Interviewer: What is the target, and where does the nanobody sit?

Designer: It is a putative bacterial PIN-family toxin from a toxin-antitoxin system. The site is mostly helical, with hydrophobic side chains among charged ones.

Interviewer: The target sequence is: MQVFNAFYIVLDSNVIIASFASRGLCYDVFELCLSEHQIVISKALLREIARGLRKKIKLPKSLVKRIQDFLTSESEIAMAAKVPSDSCRDPGDLEILGIALVSRADVIVSGDEDLLALKEFRSIPVLSPREFWHFIQRRVRRSKGCQK

The starting nanobody, numbered sequentially rather than by an antibody scheme, is: QVQLVESGGGLVQAGGSLRLSCAASGFDFSKGIMAWFRRAPGKEREFVAAIGLKRGSTYYADSVKGRFTISRDHAKNTVSLQMNSLRPEDTAVYYCAAMNRTTPFFDLEELYAYWGQGTRVTVSA

This is the structural model for those sequences.
Amino acid sequence: MQVFNAFYIVLDSNVIIASFASRGLCYDVFELCLSEHQIVISKALLREIARGLRKKIKLPKSLVKRIQDFLTSESEIAMAAKVPSDSCRDPGDLEILGIALVSRADVIVSGDEDLLALKEFRSIPVLSPREFWHFIQRRVRRSKGCQK
Amino acid sequence: QVQLVESGGGLVQAGGSLRLSCAASGFDFSKGIMAWFRRAPGKEREFVAAIGLKRGSTYYADSVKGRFTISRDHAKNTVSLQMNSLRPEDTAVYYCAAMNRTTPFFDLEELYAYWGQGTRVTVSA
């Protein structure tokens, strides 16, 4: 079985929340990361995800707790590093950058325009879910094409 | 051509213990979820326990939490279920199941692509 090395990935809360709204691209990205890579989150990000699942998706409290426990078990938990407050305008985006920095993440995946406008943070690329999907598919295709 | 083969079922007195094993072949043991489900006579099949193969995380139905322990052996491509403090209501056919994906919905039997034929556990009063 031949796979490339697992990436350390920081997913913006909205990517994870959207994964429970429909079976679209965010769901595919989330499942790929759960299966093939290493998700890194913080407790603060986990609380934001839980709030979004309750408030936006309107999942029952017991299911939200189950998802929280699952994410805790399947993710690396990090304490976000402090980043300069002018690195991004939104405090929630600063949490994402701080997680990425402390964990030395390979990529940040977000649909947020303010984060995407950075293109990268401290040499960590910031990709949309679609950009990440193409990025990871190209690496797999290139590897399998050579090995056939 | 994935095959899951359960073993270790049998007859045991209440309060006793059994260890079930599930040997997997043709399945990528580095990722996904393997689980145990059970079907008691006249009842629907229900979730018992699951293990994520990448990180080794474990999940249990409330009815078995604290009594059952699921574990994996990468060298043997085997998942085991240690069942302690058995009760008559644990009497069932136990099925091993597997899927290639990691999901918080590990208790939904319809997500599992591969199933064993089952092993019978009988717990006498």

How certain is what follows?

Designer: Every structure and outcome here is a computed prediction, plausible but not confirmed by measurement.

Interviewer: What does Arg55Tyr + Thr103Trp do to the nanobody?

Designer: In CDR2, Arg55 hydrogen-bonds to target Gln38 and the Ser73 and Ser75 backbones, and rests against Glu74. In CDR3, Thr103 grazes target Phe70. The pair is expected to reduce affinity. Trp103 reaches the target's hydrophobic patch, but Tyr55 bonds only to Gln38 and the His37 backbone, perhaps too poor an exchange.

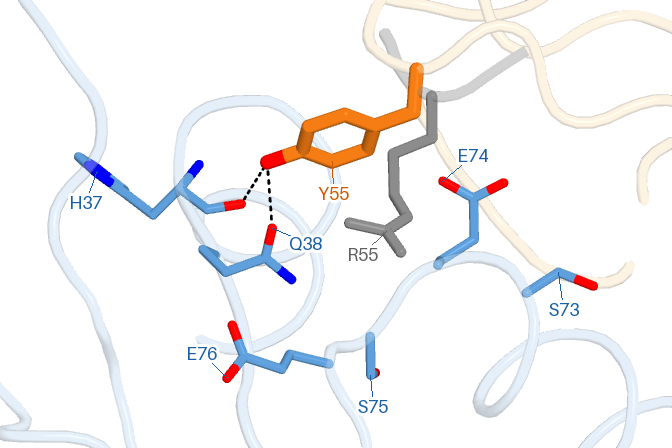
Arg55Tyr near target Gln38 and Glu74, with the old side chain gray, the new orange and target residues blue. Here and below, any dashes link polar atoms that lie close in one sampled model; only those that persist from model to model count as bonds in the text.

Interviewer: And Ser57Ile + Tyr59Phe?

Designer: Both CDR2 residues hydrogen-bond to target Glu74 and touch Ser73; Tyr59 also meets target Phe70. The predicted loss is large, with no reliable placement. Removing both hydroxyls may leave the carboxylate short of partners.

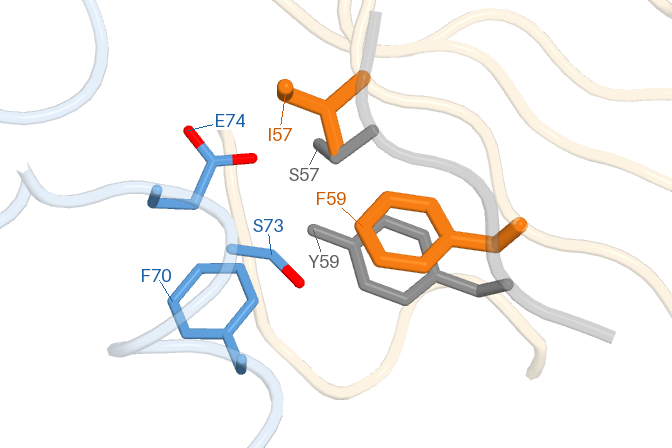
Ser57Ile + Tyr59Phe beside target Phe70, Ser73 and Glu74.

Interviewer: What about Arg101Lys + Asp107Ser?

Designer: In CDR3, Arg101 pairs with target Glu31 and bonds to Tyr27, near the like-charged Arg23. Asp107 pairs with target Arg66. Predicted binding is improved, making this the current lead. Lys101 still touches Glu31, but both salt bridges disappear, so the contacts don't explain the gain.

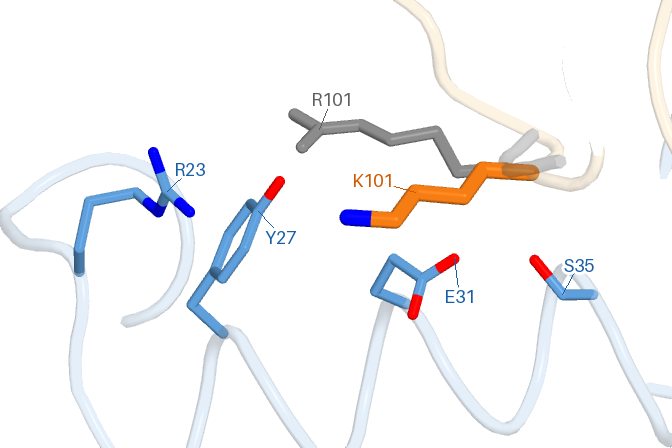
Arg101Lys among target Arg23, Tyr27 and Glu31.

Interviewer: From there, Arg55Tyr + Thr102Ser?

Designer: Arg55 has its hydrogen-bond network, and CDR3's Thr102 lies against target Leu34, Phe70 and Glu74. The modelled interaction gets much weaker. Tyr55 lacks arginine's backbone bonds, and Ser102 loses Phe70 and Glu74; either could matter.

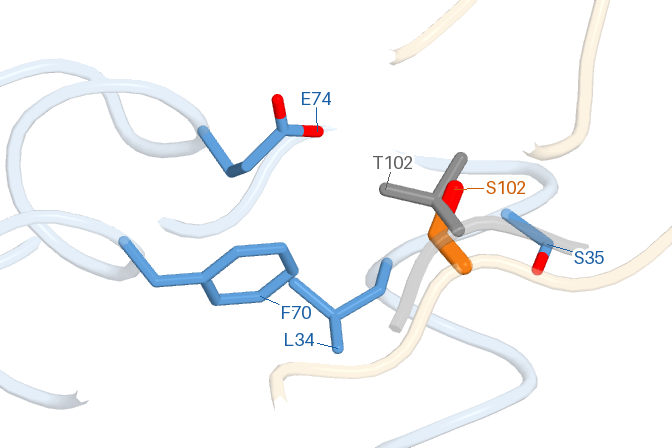
Thr102Ser with target Leu34, Ser35, Phe70 and Glu74.

Interviewer: How does Arg55Ser + Pro104Asn fare?

Designer: Arg55 holds that same network, while CDR3's Pro104 nestles against target Phe20 and Phe70. This is predicted to bind far worse, and its position is uncertain. Serine probably lacks the reach, and polar asparagine may suit those rings poorly.

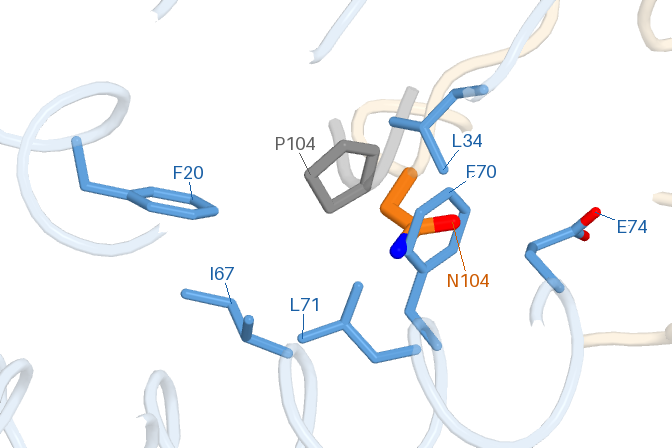
Pro104Asn, overlaid on the earlier pose, near target Phe20 and Phe70.

Interviewer: And Ser57Arg + Tyr59Ile?

Designer: Both existing hydroxyls bond to target Glu74. There is a large predicted loss, without a dependable structure. Again, Glu74 may need a well-placed donor.

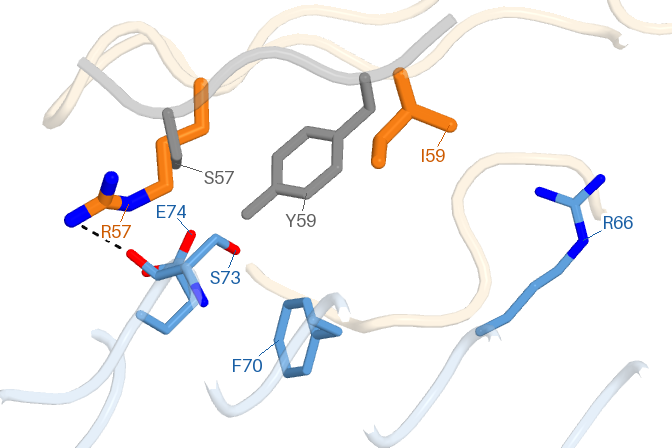
Ser57Arg + Tyr59Ile near target Arg66, Phe70 and Glu74.

Interviewer: What happens with Gly52Pro + Phe106Tyr?

Designer: Gly52, in CDR2, has no lasting contact; Phe106, in CDR3, leans on target Phe70. Together the substitutions are expected to enhance affinity, and both join the current lead. Pro52 meets target Glu74, while Tyr106 spans target Arg66 and Phe70. Added packing or a stiffer CDR2 could be responsible.

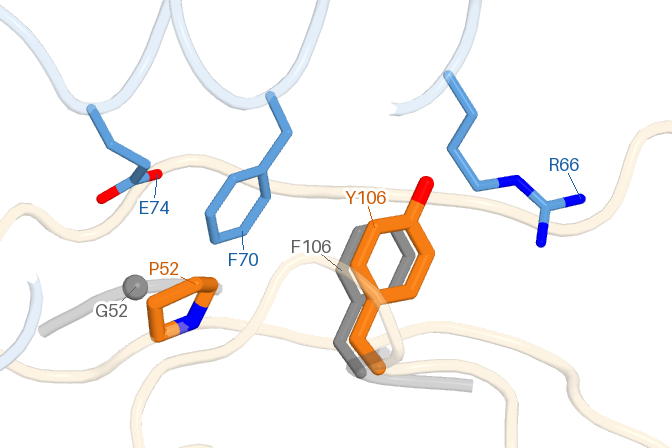
Gly52Pro + Phe106Tyr with target Arg66, Phe70 and Glu74.

Interviewer: Then Ser57Thr + Tyr59Trp?

Designer: Ser57 and Tyr59 still bond to target Glu74, with the ring against Phe70. Predicted binding is sharply reduced. Thr57 keeps its bond, while Trp59 loses its own and covers target Asp69, Phe70 and Ser73. The extra bulk may fit poorly.

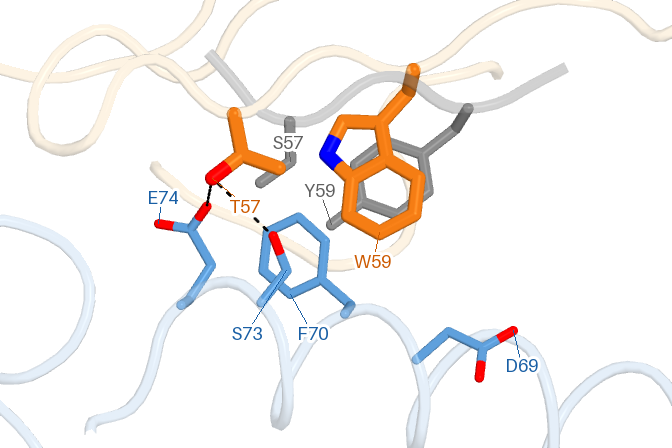
Ser57Thr + Tyr59Trp beside target Asp69, Phe70, Ser73 and Glu74.

Interviewer: What about Ser107Leu + Leu111Glu?

Designer: Within CDR3, Ser107 now hydrogen-bonds to target Arg66, and Leu111 has no regular partner. The modelled interaction gets stronger, so both carry forward. Leu107 lies along Arg66, and Glu111 forms a salt bridge with target Arg23. Charge pairing and packing on arginine's hydrocarbon stem may both contribute.

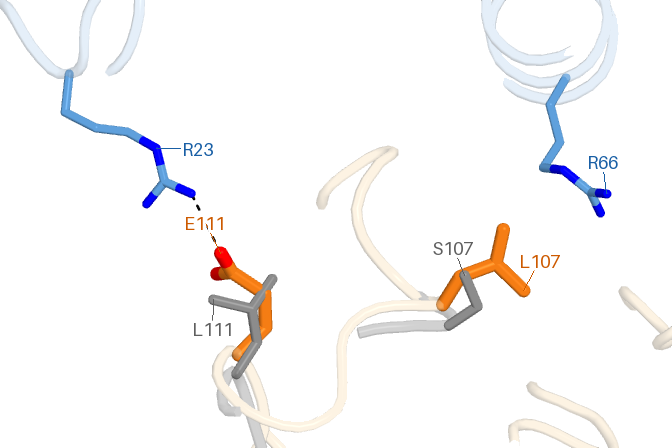
Ser107Leu + Leu111Glu with target Arg23 and Arg66.

Interviewer: And Tyr59Phe + Thr103Val?

Designer: Tyr59 bonds to target Glu74 and touches Phe70 and Ser73; Thr103 skims target Tyr27, Leu34 and Phe70. Predicted binding is essentially unchanged, and the current lead stays. Phe59 keeps the packing, and Val103 meets target Tyr27 and Glu31. Tyrosine's hydroxyl looks dispensable with Ser57 present, unless valine compensates.

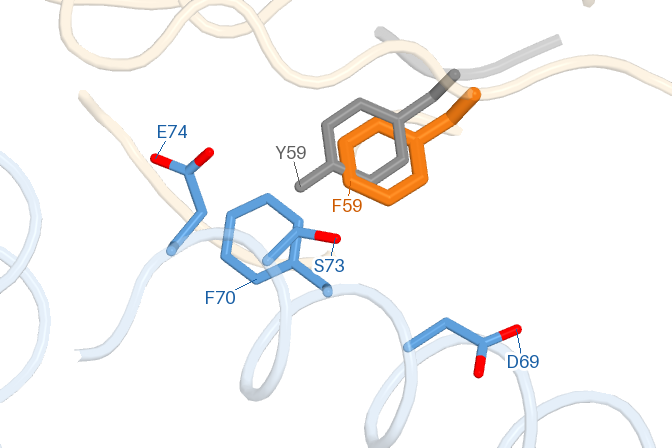
Tyr59Phe near target Phe70, Ser73 and Glu74.

Interviewer: How about Phe105Leu + Tyr106Phe?

Designer: In CDR3, Phe105 contacts target Phe20, and Tyr106 contacts target Arg66 and Phe70. The result is a predicted loss. Leu105 merely brushes target Leu63, and Phe106 gives up Arg66, so thinner packing is a likely cause.

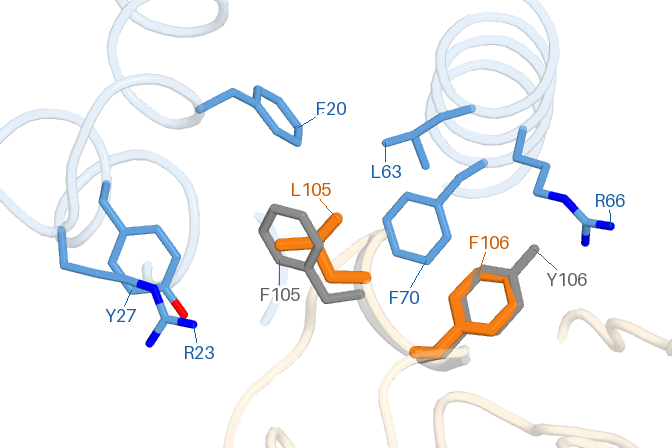
Phe105Leu + Tyr106Phe among target Phe20, Leu63, Arg66 and Phe70.

Interviewer: What does Thr103Trp + Tyr106Asp do?

Designer: Thr103 has only glancing contacts, while Tyr106 covers target Arg66 and Phe70. This is expected to reduce affinity greatly, and no trustworthy arrangement emerges. Putting charge beside Phe70 may be costly, as may tryptophan's size.

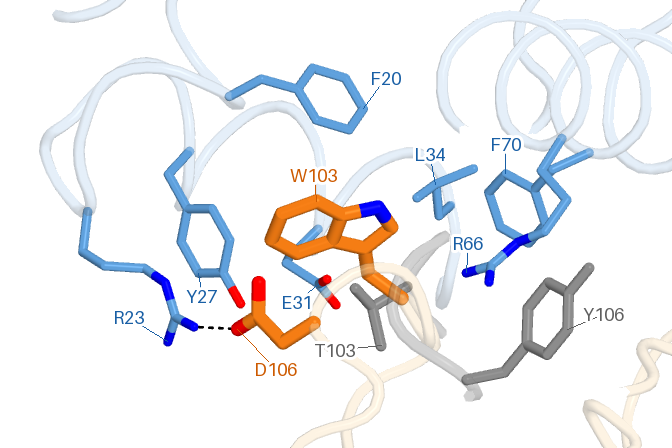
Thr103Trp + Tyr106Asp near target Tyr27, Leu34, Arg66 and Phe70.

Interviewer: And Thr102Ser + Pro104Ile?

Designer: Thr102 now hydrogen-bonds to target Glu31 and Ser35 and touches Leu34. Pro104 sits among target Phe20, Phe30 and Phe70. The variant is predicted to bind worse. Ser102 retains only Leu34 and a backbone bond to Ser35, while Ile104 trades Phe30 for target Ile67. The loop may be less firmly seated.

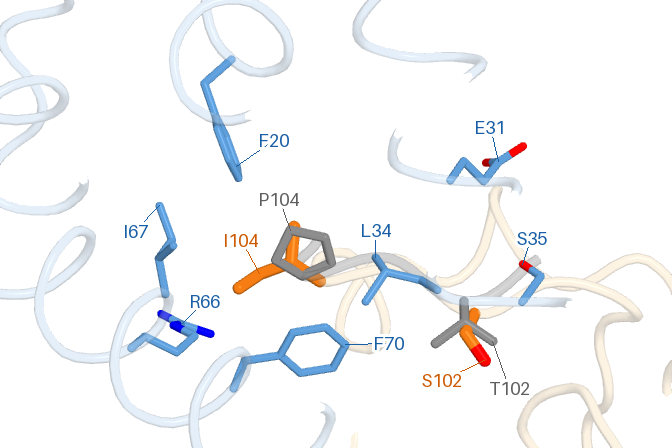
Thr102Ser + Pro104Ile with target Phe20, Ser35, Ile67 and Phe70.

Interviewer: What about Thr103Val + Tyr106Ile?

Designer: Thr103 hardly engages the target, whereas Tyr106 rests on its Arg66 and Phe70. The modelled interaction gets far weaker. Val103 reaches target Tyr27 and Glu31, but Ile106 keeps only Phe70. Valine seems tolerated in its earlier trial, which points tentatively to the missing ring.

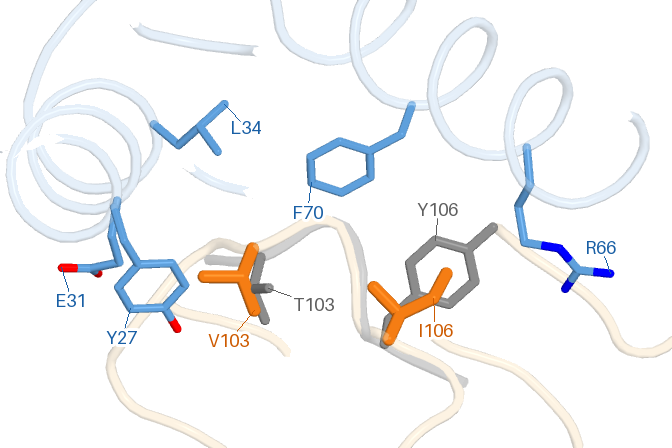
Thr103Val + Tyr106Ile beside target Tyr27, Glu31, Arg66 and Phe70.

Interviewer: How does Pro104Asn + Glu111Tyr fare?

Designer: Pro104 occupies the target's phenylalanine cluster, and Glu111 pairs with target Arg23. Predicted binding is greatly reduced, with the placement unresolved. Losing both a nonpolar contact and a charge pair could explain it.

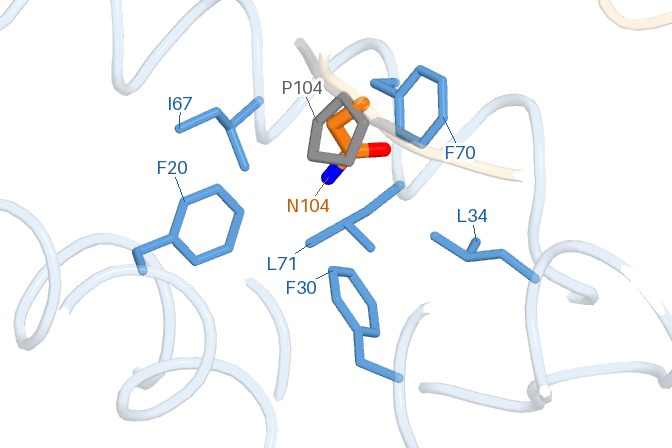
Pro104Asn, overlaid on the earlier pose, near target Phe20, Phe30 and Phe70.

Interviewer: And Thr102Phe + Thr103Trp?

Designer: Thr102 holds target Glu31, Leu34 and Ser35, while Thr103 just skims the surface. The predicted loss is large. Both rings pack widely, yet the bonds to Ser35 vanish, and nanobody Pro52 leaves target Glu74. Their bulk probably displaces neighbouring residues.

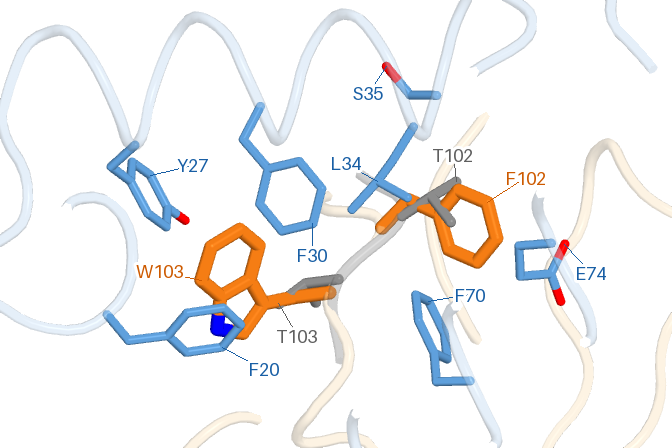
Thr102Phe + Thr103Trp among target Phe20, Tyr27, Leu34, Ser35 and Phe70.

Interviewer: Which design is best overall?

Designer: The one carrying Gly52Pro + Arg101Lys + Phe106Tyr + Asp107Leu + Leu111Glu, predicted to bind far better than the start. Its sequence is: QVQLVESGGGLVQAGGSLRLSCAASGFDFSKGIMAWFRRAPGKEREFVAAIPLKRGSTYYADSVKGRFTISRDHAKNTVSLQMNSLRPEDTAVYYCAAMNKTTPFYLLEEEYAYWGQGTRVTVSA

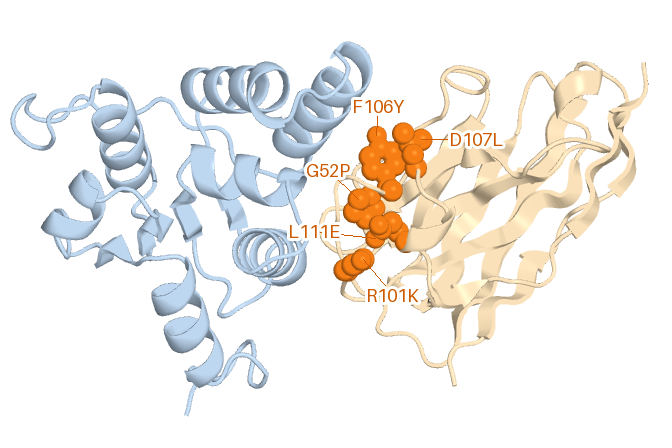
The final complex, with the target pale blue, the nanobody pale orange and substituted side chains as orange spheres.

Interviewer: What does this target want from a binder?

Designer: The substitutions come in pairs, so individual roles are inferred. In CDR3, the predictions favor Pro104 and aromatics at 105 and 106 against the target's phenylalanines, with Thr102 bonding to target Ser35. They also favor Tyr106 and Leu107 along target Arg66, and an acid at 111 facing target Arg23. In CDR2, they favor the long donor Arg55 reaching target Gln38, with Pro52, a small hydroxyl at 57 and a single aromatic ring at 59 around target Glu74.

They argue against giving the binder tryptophan at 59 or 103, asparagine at 104, or no hydroxyl at either 57 or 59. A larger side chain can touch more of this target and still accompany weaker predicted binding.